# Notebook: an antibody Fv against plant LSm5

Target, U6 snRNA-associated Sm-like protein LSm5 from Magnoliopsida: MSHNPSQLLPAELIDRCIGSKIWVIMKGDKELVGTLKGFDVYVNMVLEDVTEYEITAEGRRITKLDQILLNGNNIAILVPGGSPDPE

Starting antibody Fv, with residues numbered sequentially along each chain: VH: QVQLVQSGAEVKKPGASVKVSCKASGYNFGRSYLHWVRQAPGQGLEWMGRINPKSGDTKYAPRLQDRVTMTRDTSTSTVYMELSSLRSEDTAVYYCASISILDDYWGQGTTVTVSS VL: DVVMTQSPLSLPVTLGQPASISCKSSQSLVNSFGNTALNWFQQRPGQSPRRLIYQGSNRDPGVPDRFSGSGSGTDFTLKISRVEAEDVGVYYCLQTLQLPRLFGQGTRLEIK

Here is the predicted structure of the unmutated complex.
């Protein structure tokens, strides 16, 4: 008997992203795309190869970061595989 | 347990290429970037680049980017670092490593000697 | 590039005495998420490096509490409260704010 594939827990969906790009939309005007290295039960995340997108007075700022620890409290939306630049 | 096991020592002539392997075991091969770091005799540590074993994506140190290539073979859980146009200054111990906030794993090192 | 400058390069210490190693970065290692992208590594003679401290001040598992890291956005210190014989080796700081990753030059610690 096969398992029901539609019964994925949210943590299982996030775990499948480990090693892959994930788009994180933060509370406020900040978004990022990075490779998910790991996360905990509070969805604090370690991300690598990060591109940060921020709206500033001088326009959209793009910053490259090698590695970050992201506090789960500041996350609004997680998007497996996406990017703020739709094409 | 996580282990990074590297290929054996190499002796090369100037102008040749060397390809060092790093086999990962004890964890999911695609879950961590693997970095290459070298150390010339009596010298400090120099970051050479890294590869995402899952995607194959690479980034290289600017000083080496025209001579270094990193690849992987997912079927054997192995990454490779190839350095071309060798010169005596490339004599070093070459390490593969998983270095992140969550990880600190190093291979045993591979000695590459370049002599005429 | 974020350049790391380490001092001293050679540090002879008497057993049981404290040791202090400095590392300065060419720009702040604090990112917009409040992380400090500074690591300290130890390399014992003939061994691969191992990390002692991550994010400026957090000890890795199994690292003795005589090792501590501190510092501000560009100035960082690794302290050993009481040097033991097994502490002989070379110590490196490493920035992980941006690529390329750059190590300090290393500090060789010896027992005199």
């Amino acid at each position: 008997m096969s398992h029901n594939p539609s019964q994925l827990l949210p943590a299982e969906l996030i775990d499948r992203c480990i090693g892959s790009k994930i788009w994180v939309i933060m509370k406020g005007d900040k978004e990022l795309v990075g490779t998910l290295k790991g996360f905990d039960v509070y969805v604090n995340m370690v991300l690598e190869d990060v591109t940060e997108y921020e709206i500033t007075a001088e326009g959209r700022r793009i910053t490259k970061l090698d590695q970050i620890l992201l506090n789960g409290n500041n996350i609004a939306i997680l998007v497996p595989g996406g990017s703020p630049d739709p094409e | 347990q996580v282990q990074l096991v590297q290929s054996g020592a190499e002796v090369k002539k100037p102008g040749a290429s060397v390809k060092v392997s790093c086999k990962a075991s004890g964890y999911n091969f695609g879950r961590s970037y693997l970095h290459w770091v070298r150390q010339a005799p009596g010298q400090g540590l120099e970051w050479m680049g890294r590869i995402n074993p899952k995607s194959g994506d690479t980034k290289y140190a600017p000083r080496l980017q025209d001579r270094v290539t990193m690849t992987r073979d997912t079927s054997t859980s192995t990454v490779y670092m190839e350095l071309s146009s060798l010169r005596s200054e490339d004599t070093a111990v070459y390490y593969c490593a998983s270095i992140s906030i969550l990880d600190d794993y190093w291979g045993q090192g591979t000695t590459v000697t370049v002599s005429s | 590039d974020v350049v790391m400058t380490q001092s001293p390069l050679s540090l002879p210490v008497t057993l049981g005495q404290p040791a202090s190693i400095s590392c300065k970065s060419s720009q702040s290692l604090v990112n917009s998420f409040g992380n400090t992208a500074l690591n300290w590594f130890q390399q014992r003679p003939g061994q691969s490096p191992r990390r002692l401290i991550y994010q400026g001040s957090n000890r890795d598992p199994g690292v003795p509490d005589r090792f501590s890291g501190s510092g501000s956005g560009t100035d960082f210190t690794l302290k050993i409260s009481r040097v033991e014989a097994e502490d002989v080796g070379v110590y490196y700081c490493l920035q992980t704010l941006q690529l390329p990753r750059l190590f300090g030059q290393g500090t060789r610690l010896e027992i005199k």

No binding was measured here: both the structures and the calls of better or worse came from a structure prediction model's scoring of the interface.

## Variant 1: heavy N52T, light R101H

This variant carried heavy N52T in CDR-H2 and light R101H in CDR-L3, and it was expected to be a far weaker binder than the starting design, the first parent sequence. In the parent, heavy N52 hydrogen-bonded to the backbone of target G19, and light R101 formed a salt bridge with target D66. The model no longer settled on a binding pose for the variant, so no new contacts could be read. One plausible reason is that histidine, mostly neutral at physiological pH, is a poor stand-in for arginine opposite an acid. The parent sequence stayed as it was.

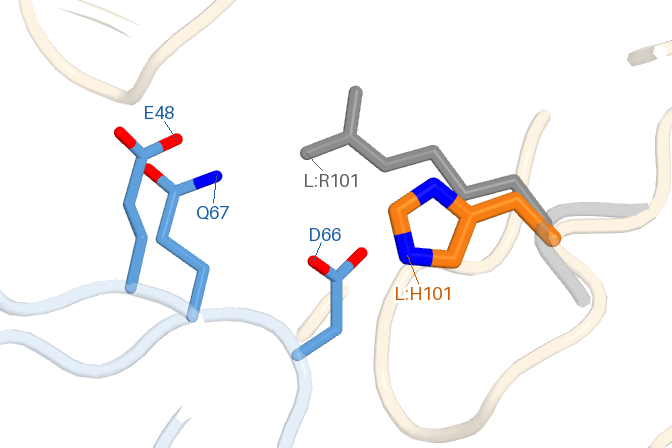
Light R101H laid onto the earlier design's pose, with the old side chain in gray, the new one in orange and target residues E48, D66 and Q67 in blue. Each close-up shows one of several predicted models, with close polar atoms joined by dashes; the description keeps to bonds found in a majority of the models.

## Variant 2: heavy R31V, light S32E, light F33Y

Substitutions at heavy R31 (CDR-H1) and at light S32 and F33 (CDR-L1) were tested together: R31V, S32E and F33Y. By the model, the combination was much less likely to bind. Heavy R31 had paired with target D15 and packed on I18; light S32 had hydrogen-bonded to K30 and E52; light F33 had sat among M26, L32, E52, L65, I68 and L70. None of these contacts could be traced in the variant, whose pose was unreliable. S32E may have hurt by bringing a negative charge toward target E52, though the three effects cannot be separated. Nothing was carried forward.

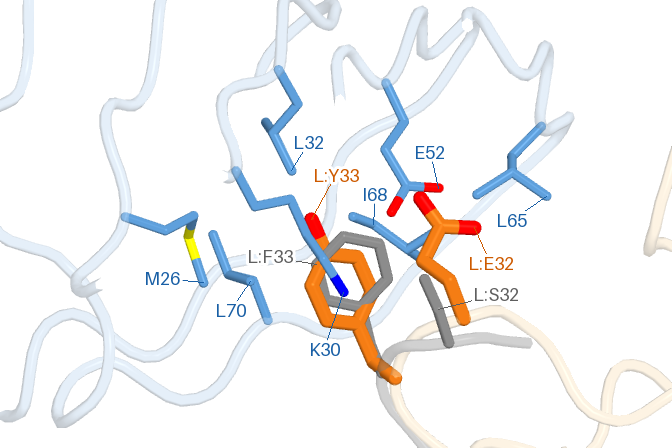
Light F33Y and S32E laid onto the earlier design's pose, with target residues M26, K30, L32, E52, L65, I68 and L70.

## Variant 3: heavy Y33F, light L97F

Here heavy Y33F (CDR-H1) was joined to light L97F (CDR-L3), and the modelled interface improved. Heavy Y33 had hydrogen-bonded to target T35 and packed on T35 and E48. F33 gave up the hydrogen bond, kept the packing and added contact with D49. Light F97 kept what L97 had: packing on L65 and a backbone-to-backbone hydrogen bond with D66. The gain suggests that the aromatic ring mattered more at heavy 33 than the hydroxyl, but light L97F may have contributed. Both substitutions entered the parent sequence.

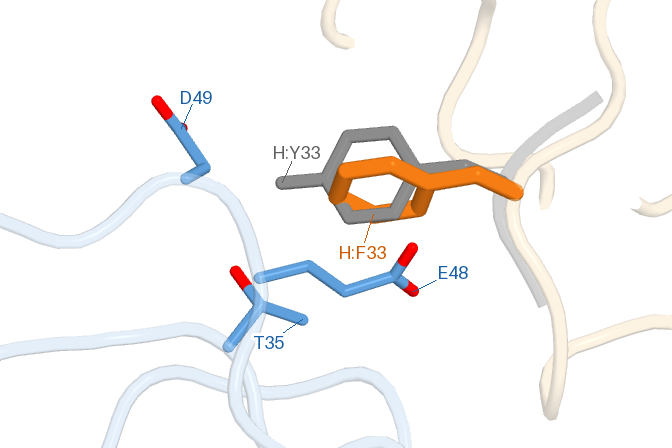
Heavy Y33F, with target residues T35, E48 and D49.

## Variant 4: heavy N28T, heavy I99N, light L99Y

Heavy N28T (CDR-H1), heavy I99N (CDR-H3) and light L99Y (CDR-L3) were predicted to be advantageous as a set. Heavy 28 had no steady target contact before or after, and heavy 99 stayed at the margin, near E48. The clearer change was at light 99, where leucine had packed on D66 alone and tyrosine reached both D49 and D66. Heavy I101 also gained packing on I68, while light S32 lost a backbone hydrogen bond to K30 and light F33 lost its packing on L65. A large side chain with a polar hydroxyl probably suited this acidic patch better than leucine, although the trial did not isolate it. All three substitutions were kept.

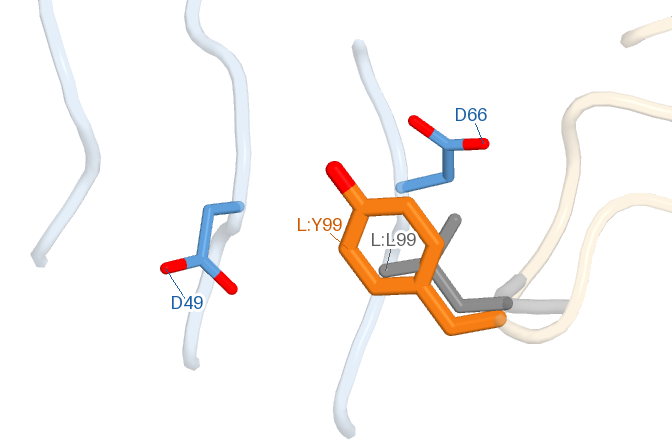
Light L99Y, with target residues D49 and D66.

## Variant 5: heavy K54Y, heavy D103Q

With heavy K54Y (CDR-H2) and heavy D103Q (CDR-H3) in place, the modelled interface deteriorated badly. K54 had hydrogen-bonded to the backbone of target R16 and I18 and to S20, while packing on G19. Y54 only packed, on G19 and S20. At 103, a salt bridge with target K37 became a hydrogen bond. Elsewhere, heavy S32 lost its hydrogen bond to K37 and light Y99 its packing on D49, while light F33 regained L65 and light S32 its backbone bond to K30. The likeliest reading is that neutral side chains could not replace two charged ones. The parent sequence was unchanged.

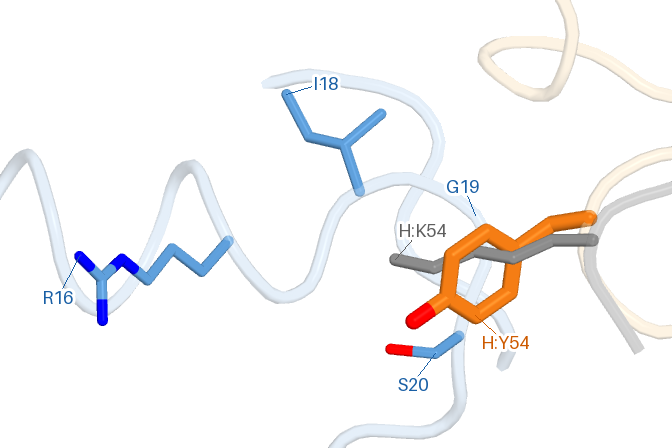
Heavy K54Y, with target residues R16, I18, G19 and S20.

## Variant 6: heavy L102N, light N31R

The pair heavy L102N (CDR-H3) and light N31R (CDR-L1) was predicted to be severely damaging. Heavy L102 had packed on target K37 and V46, and light N31 on L65. The model found no dependable arrangement for the variant, so the fate of either contact is unknown. Polar asparagine was probably a poor substitute for leucine beside V46, but the arginine could equally have been at fault. Neither substitution was retained.

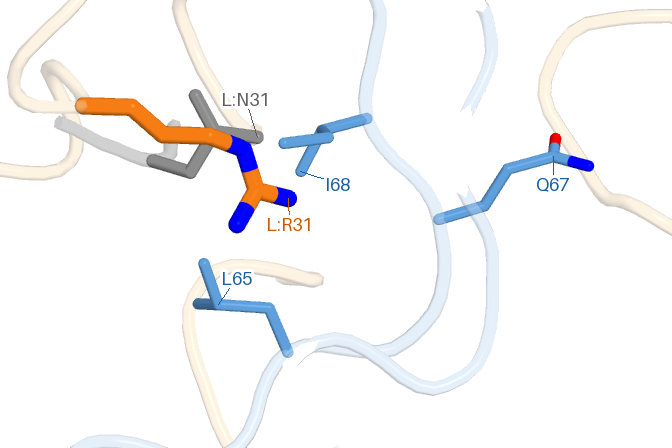
Light N31R, with target residues L65, Q67 and I68.

## Variant 7: heavy N99D, light N31L, light R101N

Heavy N99D (CDR-H3) was combined with light N31L (CDR-L1) and R101N (CDR-L3); the model rated this a far weaker binder. Heavy N99 had lain only at the edge of the interface, near E48. Light N31 had packed on L65, and light R101 had both packed on D66 and formed a salt bridge with it. Once more the pose was lost. Removing the positive charge opposite D66 may explain part of the drop, with the other two changes unresolved. The parent sequence stood.

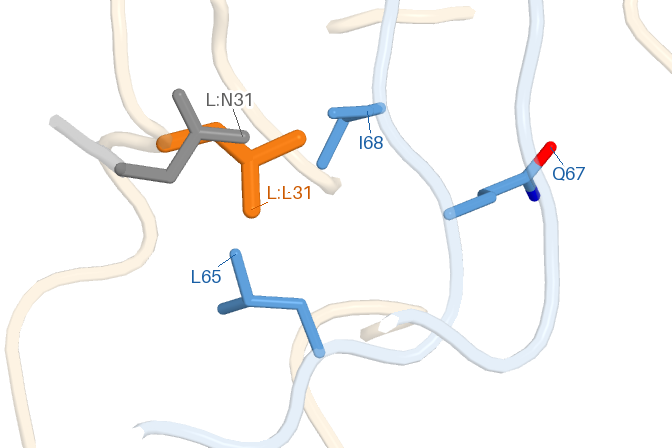
Light N31L laid onto the earlier design's pose, with target residues L65, Q67 and I68.

## Variant 8: heavy L34M, heavy P53T, heavy S98I

Three heavy-chain substitutions, L34M (CDR-H1), P53T (CDR-H2) and S98I (CDR-H3), were more likely to bind as a set, by the model. Their contacts offered little explanation. Positions 34 and 53 had no steady contact with the target before or after, and I98 came only marginally close to K37, where S98 had made no steady contact. Any benefit may have been indirect, and it cannot be assigned to one residue. All three joined the parent sequence.

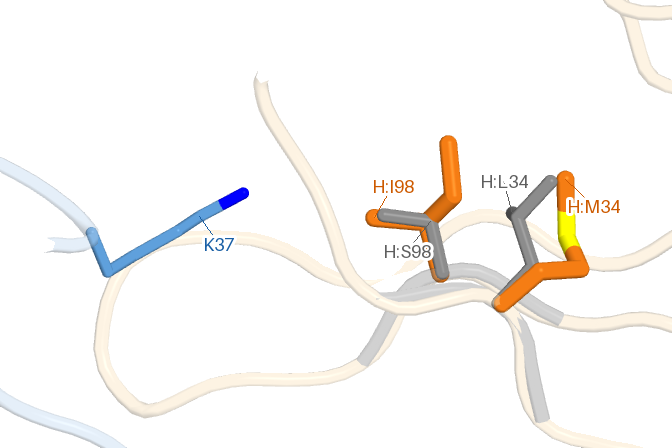
Heavy S98I and L34M, with target residue K37.

## Variant 9: heavy R50Q, heavy S100M, heavy D103E

Replacing heavy R50 (CDR-H2) with glutamine, and S100 and D103 (both CDR-H3) with methionine and glutamate, gave a variant expected to bind far more weakly. In the parent, R50 formed a salt bridge with target D49, S100 packed on K37, and D103 formed a salt bridge with K37. No trustworthy pose emerged for the variant. R50Q took away the positive charge facing D49, a likely cost, whereas D103E at least preserved its charge. None of the three was adopted.

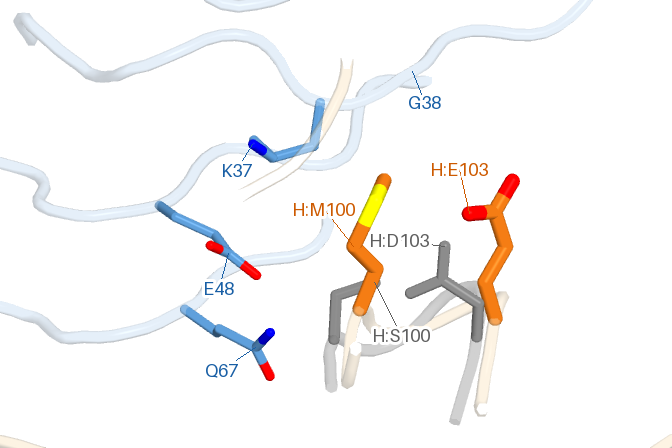
Heavy S100M and D103E, with target residues K37, G38, E48 and Q67.

## Variant 10: heavy R50K, heavy K54D

Two CDR-H2 substitutions, heavy R50K and K54D, made a variant that was predicted to be plainly weaker. K50 preserved the salt bridge with target D49. D54 kept a hydrogen bond to S20 but lost those to the backbone of R16 and I18, along with the packing on G19. Heavy N52 also lost its bond to the backbone of G19, light F33 its contact with M26, and light Y99 exchanged packing on D49 for a hydrogen bond to D66. Aspartate, shorter than lysine, probably could not span the same stretch of target. The parent sequence remained in place.

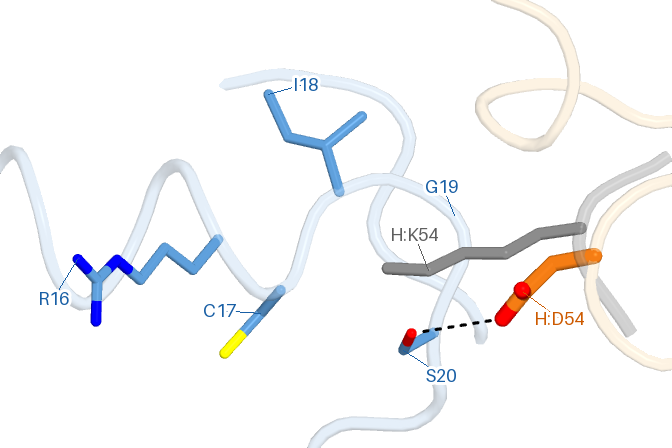
Heavy K54D, with target residues R16, C17, I18, G19 and S20.

## Variant 11: heavy Y27M, heavy L102F, light R101Y

Heavy Y27M (CDR-H1), heavy L102F (CDR-H3) and light R101Y (CDR-L3) together were much less likely to bind, by the model. Heavy Y27 had hydrogen-bonded to target K37, L102 had packed on K37, G38 and V46, and light R101 had been paired with D66. The variant's pose could not be relied on. Tyrosine at light 101 would not carry arginine's charge, which may have mattered, but any of the three could be responsible. The parent sequence was left alone.

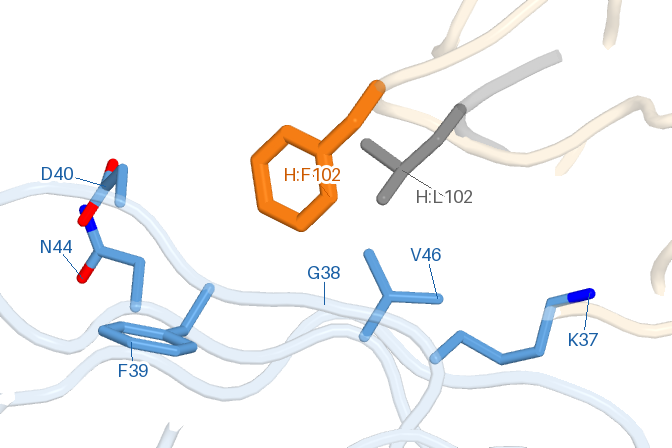
Heavy L102F, with target residues K37, G38, F39, D40, N44 and V46.

## Variant 12: light F33Y, light R101F

Light F33Y (CDR-L1) returned, now beside light R101F (CDR-L3), and the modelled interface fell apart, with a large drop in rank. F33 had packed on target M26, L32, E52, I68 and L70; R101 had held D66 through charge and packing. With no reliable pose, the replacements' contacts stayed unknown. The added hydroxyl may have been unwelcome among so many nonpolar side chains, though the loss of R101 confounds that reading. Neither change went forward.

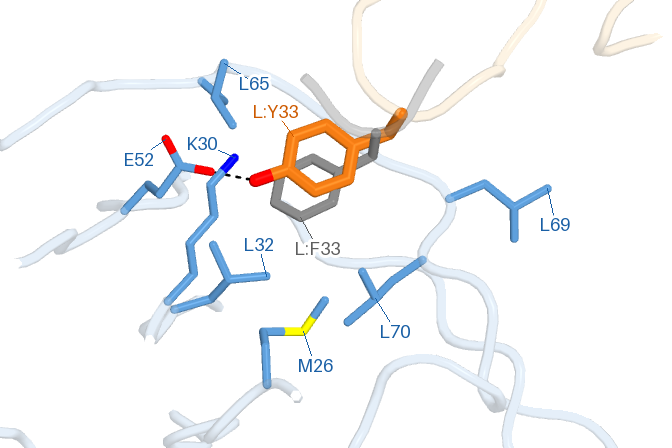
Light F33Y, with target residues M26, K30, L32, E52, L65, L69 and L70.

## Variant 13: heavy I101F, light S32L, light F97M

This variant combined heavy I101F (CDR-H3) with light S32L (CDR-L1) and F97M (CDR-L3), and was predicted to be strongly damaging. Heavy F101 kept every contact of I101: packing on target V46, Q67, I68 and L69, plus a backbone hydrogen bond to Q67. Light M97 likewise matched F97. Light L32, however, lost the hydrogen bonds to K30 and E52 and packed on T63 instead. Light T96 lost packing on Q67 and light Y99 on D49; light F33 traded E52 for L65, and heavy R31 gained a backbone hydrogen bond to K37. Leucine's inability to hydrogen-bond through its side chain is the simplest explanation, not a proven one. The parent sequence held.

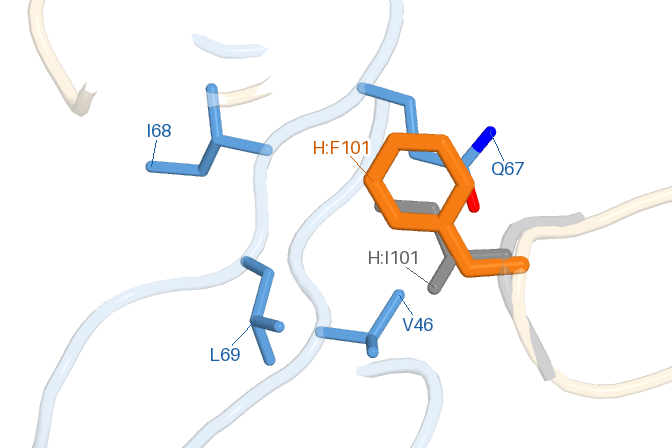
Heavy I101F, with target residues V46, Q67, I68 and L69.

## Variant 14: heavy D103Y, light R101H

Heavy D103Y (CDR-H3) and light R101H (CDR-L3) were expected to make a far weaker binder. Each parent residue had formed a salt bridge, D103 with target K37 and R101 with target D66. The model could not place the variant with confidence. Tyrosine is neutral, so the charge pairing with K37 was presumably lost, but the trial cannot weigh that against the change at 101. Both positions kept their parent residues.

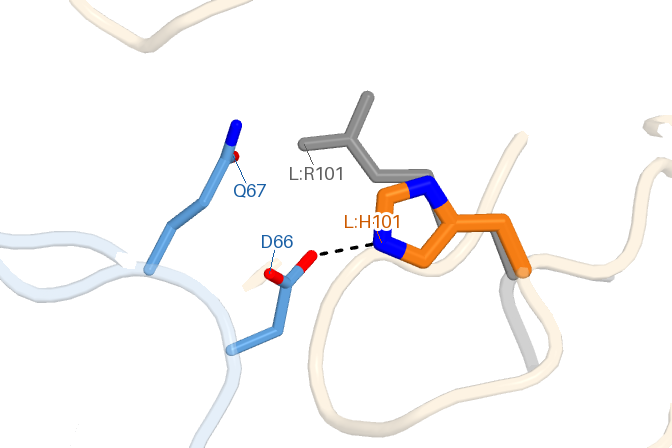
Light R101H, with target residues D66 and Q67.

## Variant 15: heavy F33L, heavy I98T, light F33L

Leucine replaced phenylalanine at heavy 33 (CDR-H1) and light 33 (CDR-L1), alongside heavy I98T (CDR-H3); the variant was rated far less likely to bind. Heavy L33 packed on target E48 but no longer on T35 or D49. Light L33 kept I68 and L70 while losing M26, L32 and E52. Heavy T98 lost its predecessor's marginal approach to K37, light N35 lost packing on I68, and light Y99 gained a hydrogen bond to D49. Leucine, smaller and without an aromatic ring, probably covered too little surface at the two 33 positions. No substitution was carried on.

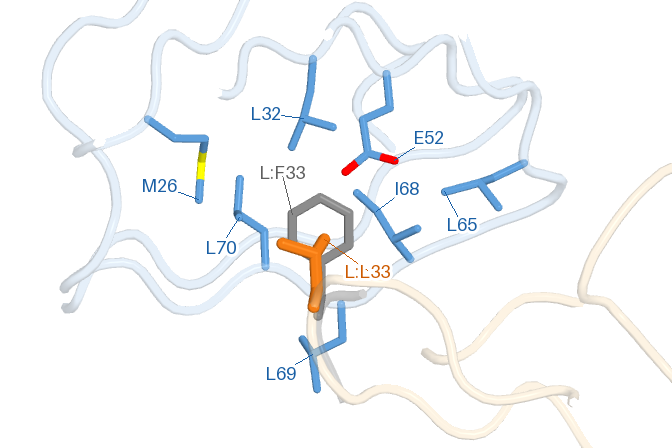
Light F33L, with target residues M26, L32, E52, L65, I68, L69 and L70.

## Variant 16: heavy D57N, light S32D, light F33L

Heavy D57N (CDR-H2) was tried with light S32D and F33L (both CDR-L1), and the modelled interface deteriorated sharply. Heavy 57 had no steady target contact either way. Light S32 had hydrogen-bonded to K30 and E52, but D32 sat close to E52 and E54. Light L33 again kept only I68 and L70. Light Y99 lost packing on D49, while heavy R31 gained a backbone hydrogen bond to K37. Repulsion between like charges at light 32 probably contributed, alongside the smaller side chain at 33. The parent sequence persisted.

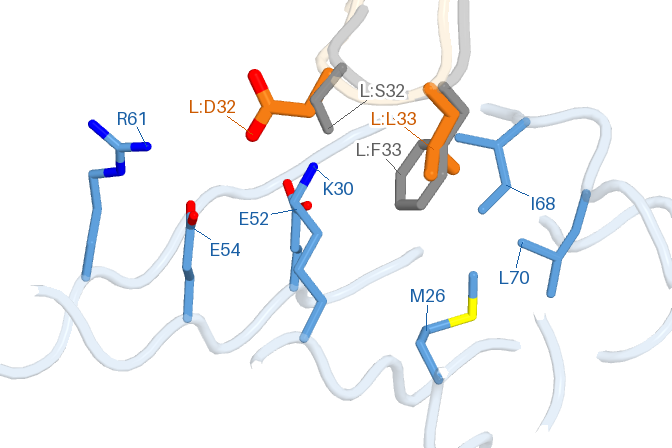
Light F33L and S32D, with target residues M26, K30, E52, E54, R61, I68 and L70.

## Variant 17: heavy N52Q, heavy S100N, light N35S

Heavy N52Q (CDR-H2), heavy S100N (CDR-H3) and light N35S (CDR-L1) were together predicted to be highly damaging. Heavy Q52 packed on target G19 and T35 but lost the hydrogen bond to G19's backbone; N100 still packed on K37. Light N35 had packed on I68 and L69 and bonded to the backbone of L69, whereas S35 made only slight contact with L69. Heavy L102 lost K37 and G38, and light Y99 lost D49, although light F33 gained L65. Serine was probably too short to replace asparagine at light 35. The parent sequence was not altered.

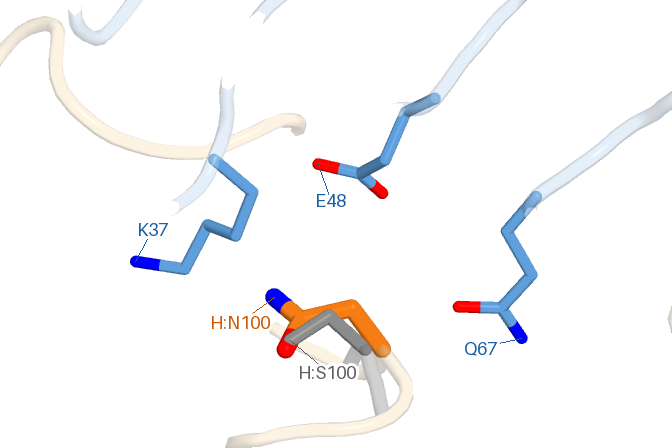
Heavy S100N, with target residues K37, E48 and Q67.

## Overall best

The best design combined the substitutions of variants 3, 4 and 8, and was predicted to be a far stronger binder than the start: VH: QVQLVQSGAEVKKPGASVKVSCKASGYTFGRSFMHWVRQAPGQGLEWMGRINTKSGDTKYAPRLQDRVTMTRDTSTSTVYMELSSLRSEDTAVYYCAINSILDDYWGQGTTVTVSS VL: DVVMTQSPLSLPVTLGQPASISCKSSQSLVNSFGNTALNWFQQRPGQSPRRLIYQGSNRDPGVPDRFSGSGSGTDFTLKISRVEAEDVGVYYCLQTFQYPRLFGQGTRLEIK

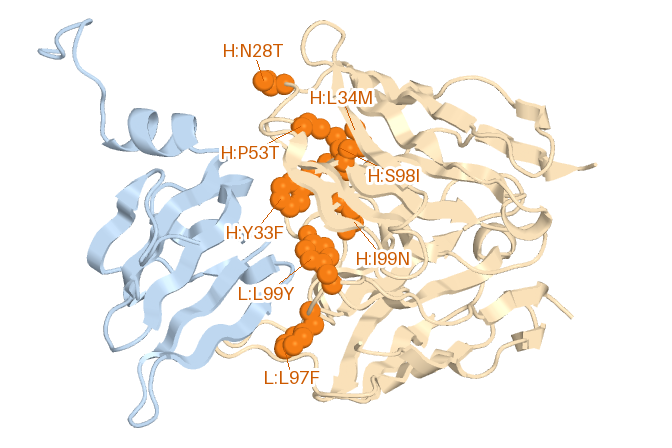
The whole final complex, with the target in pale blue, the binder in pale orange and the side chains that differ from the start as orange spheres.

## What this target wants from a binder

The predictions favor charge pairing around the edge of the interface: heavy R31 with target D15, heavy R50 with D49, heavy D103 with K37 and light R101 with D66. Every replacement of light R101 lacked its full positive charge, and every variant carrying one ranked far worse, though always with other changes. Heavy R50K kept its salt bridge, yet its partner K54D leaves its own effect unclear.

Between these pairs, the target's nonpolar surface calls for fitted, mostly nonpolar side chains. Light F33 covers M26, L32, I68 and L70, and neither tyrosine nor leucine served there in any combination. Heavy I101 and L102 cover the V46 side. Heavy F33 and light Y99 suggest that aromatic rings suit the ground near D49, with the caution that both arrived in company.

Small polar side chains matter too. Heavy N52 and K54 and light N35 hydrogen-bond to the target's backbone, and light S32 bonds to K30 and E52. The predictions advise against acids at light 32, close to E52, and against shortening light N35 or heavy K54. Changes at positions with little target contact sometimes accompanied gains, so they merit testing, but these contacts cannot say why.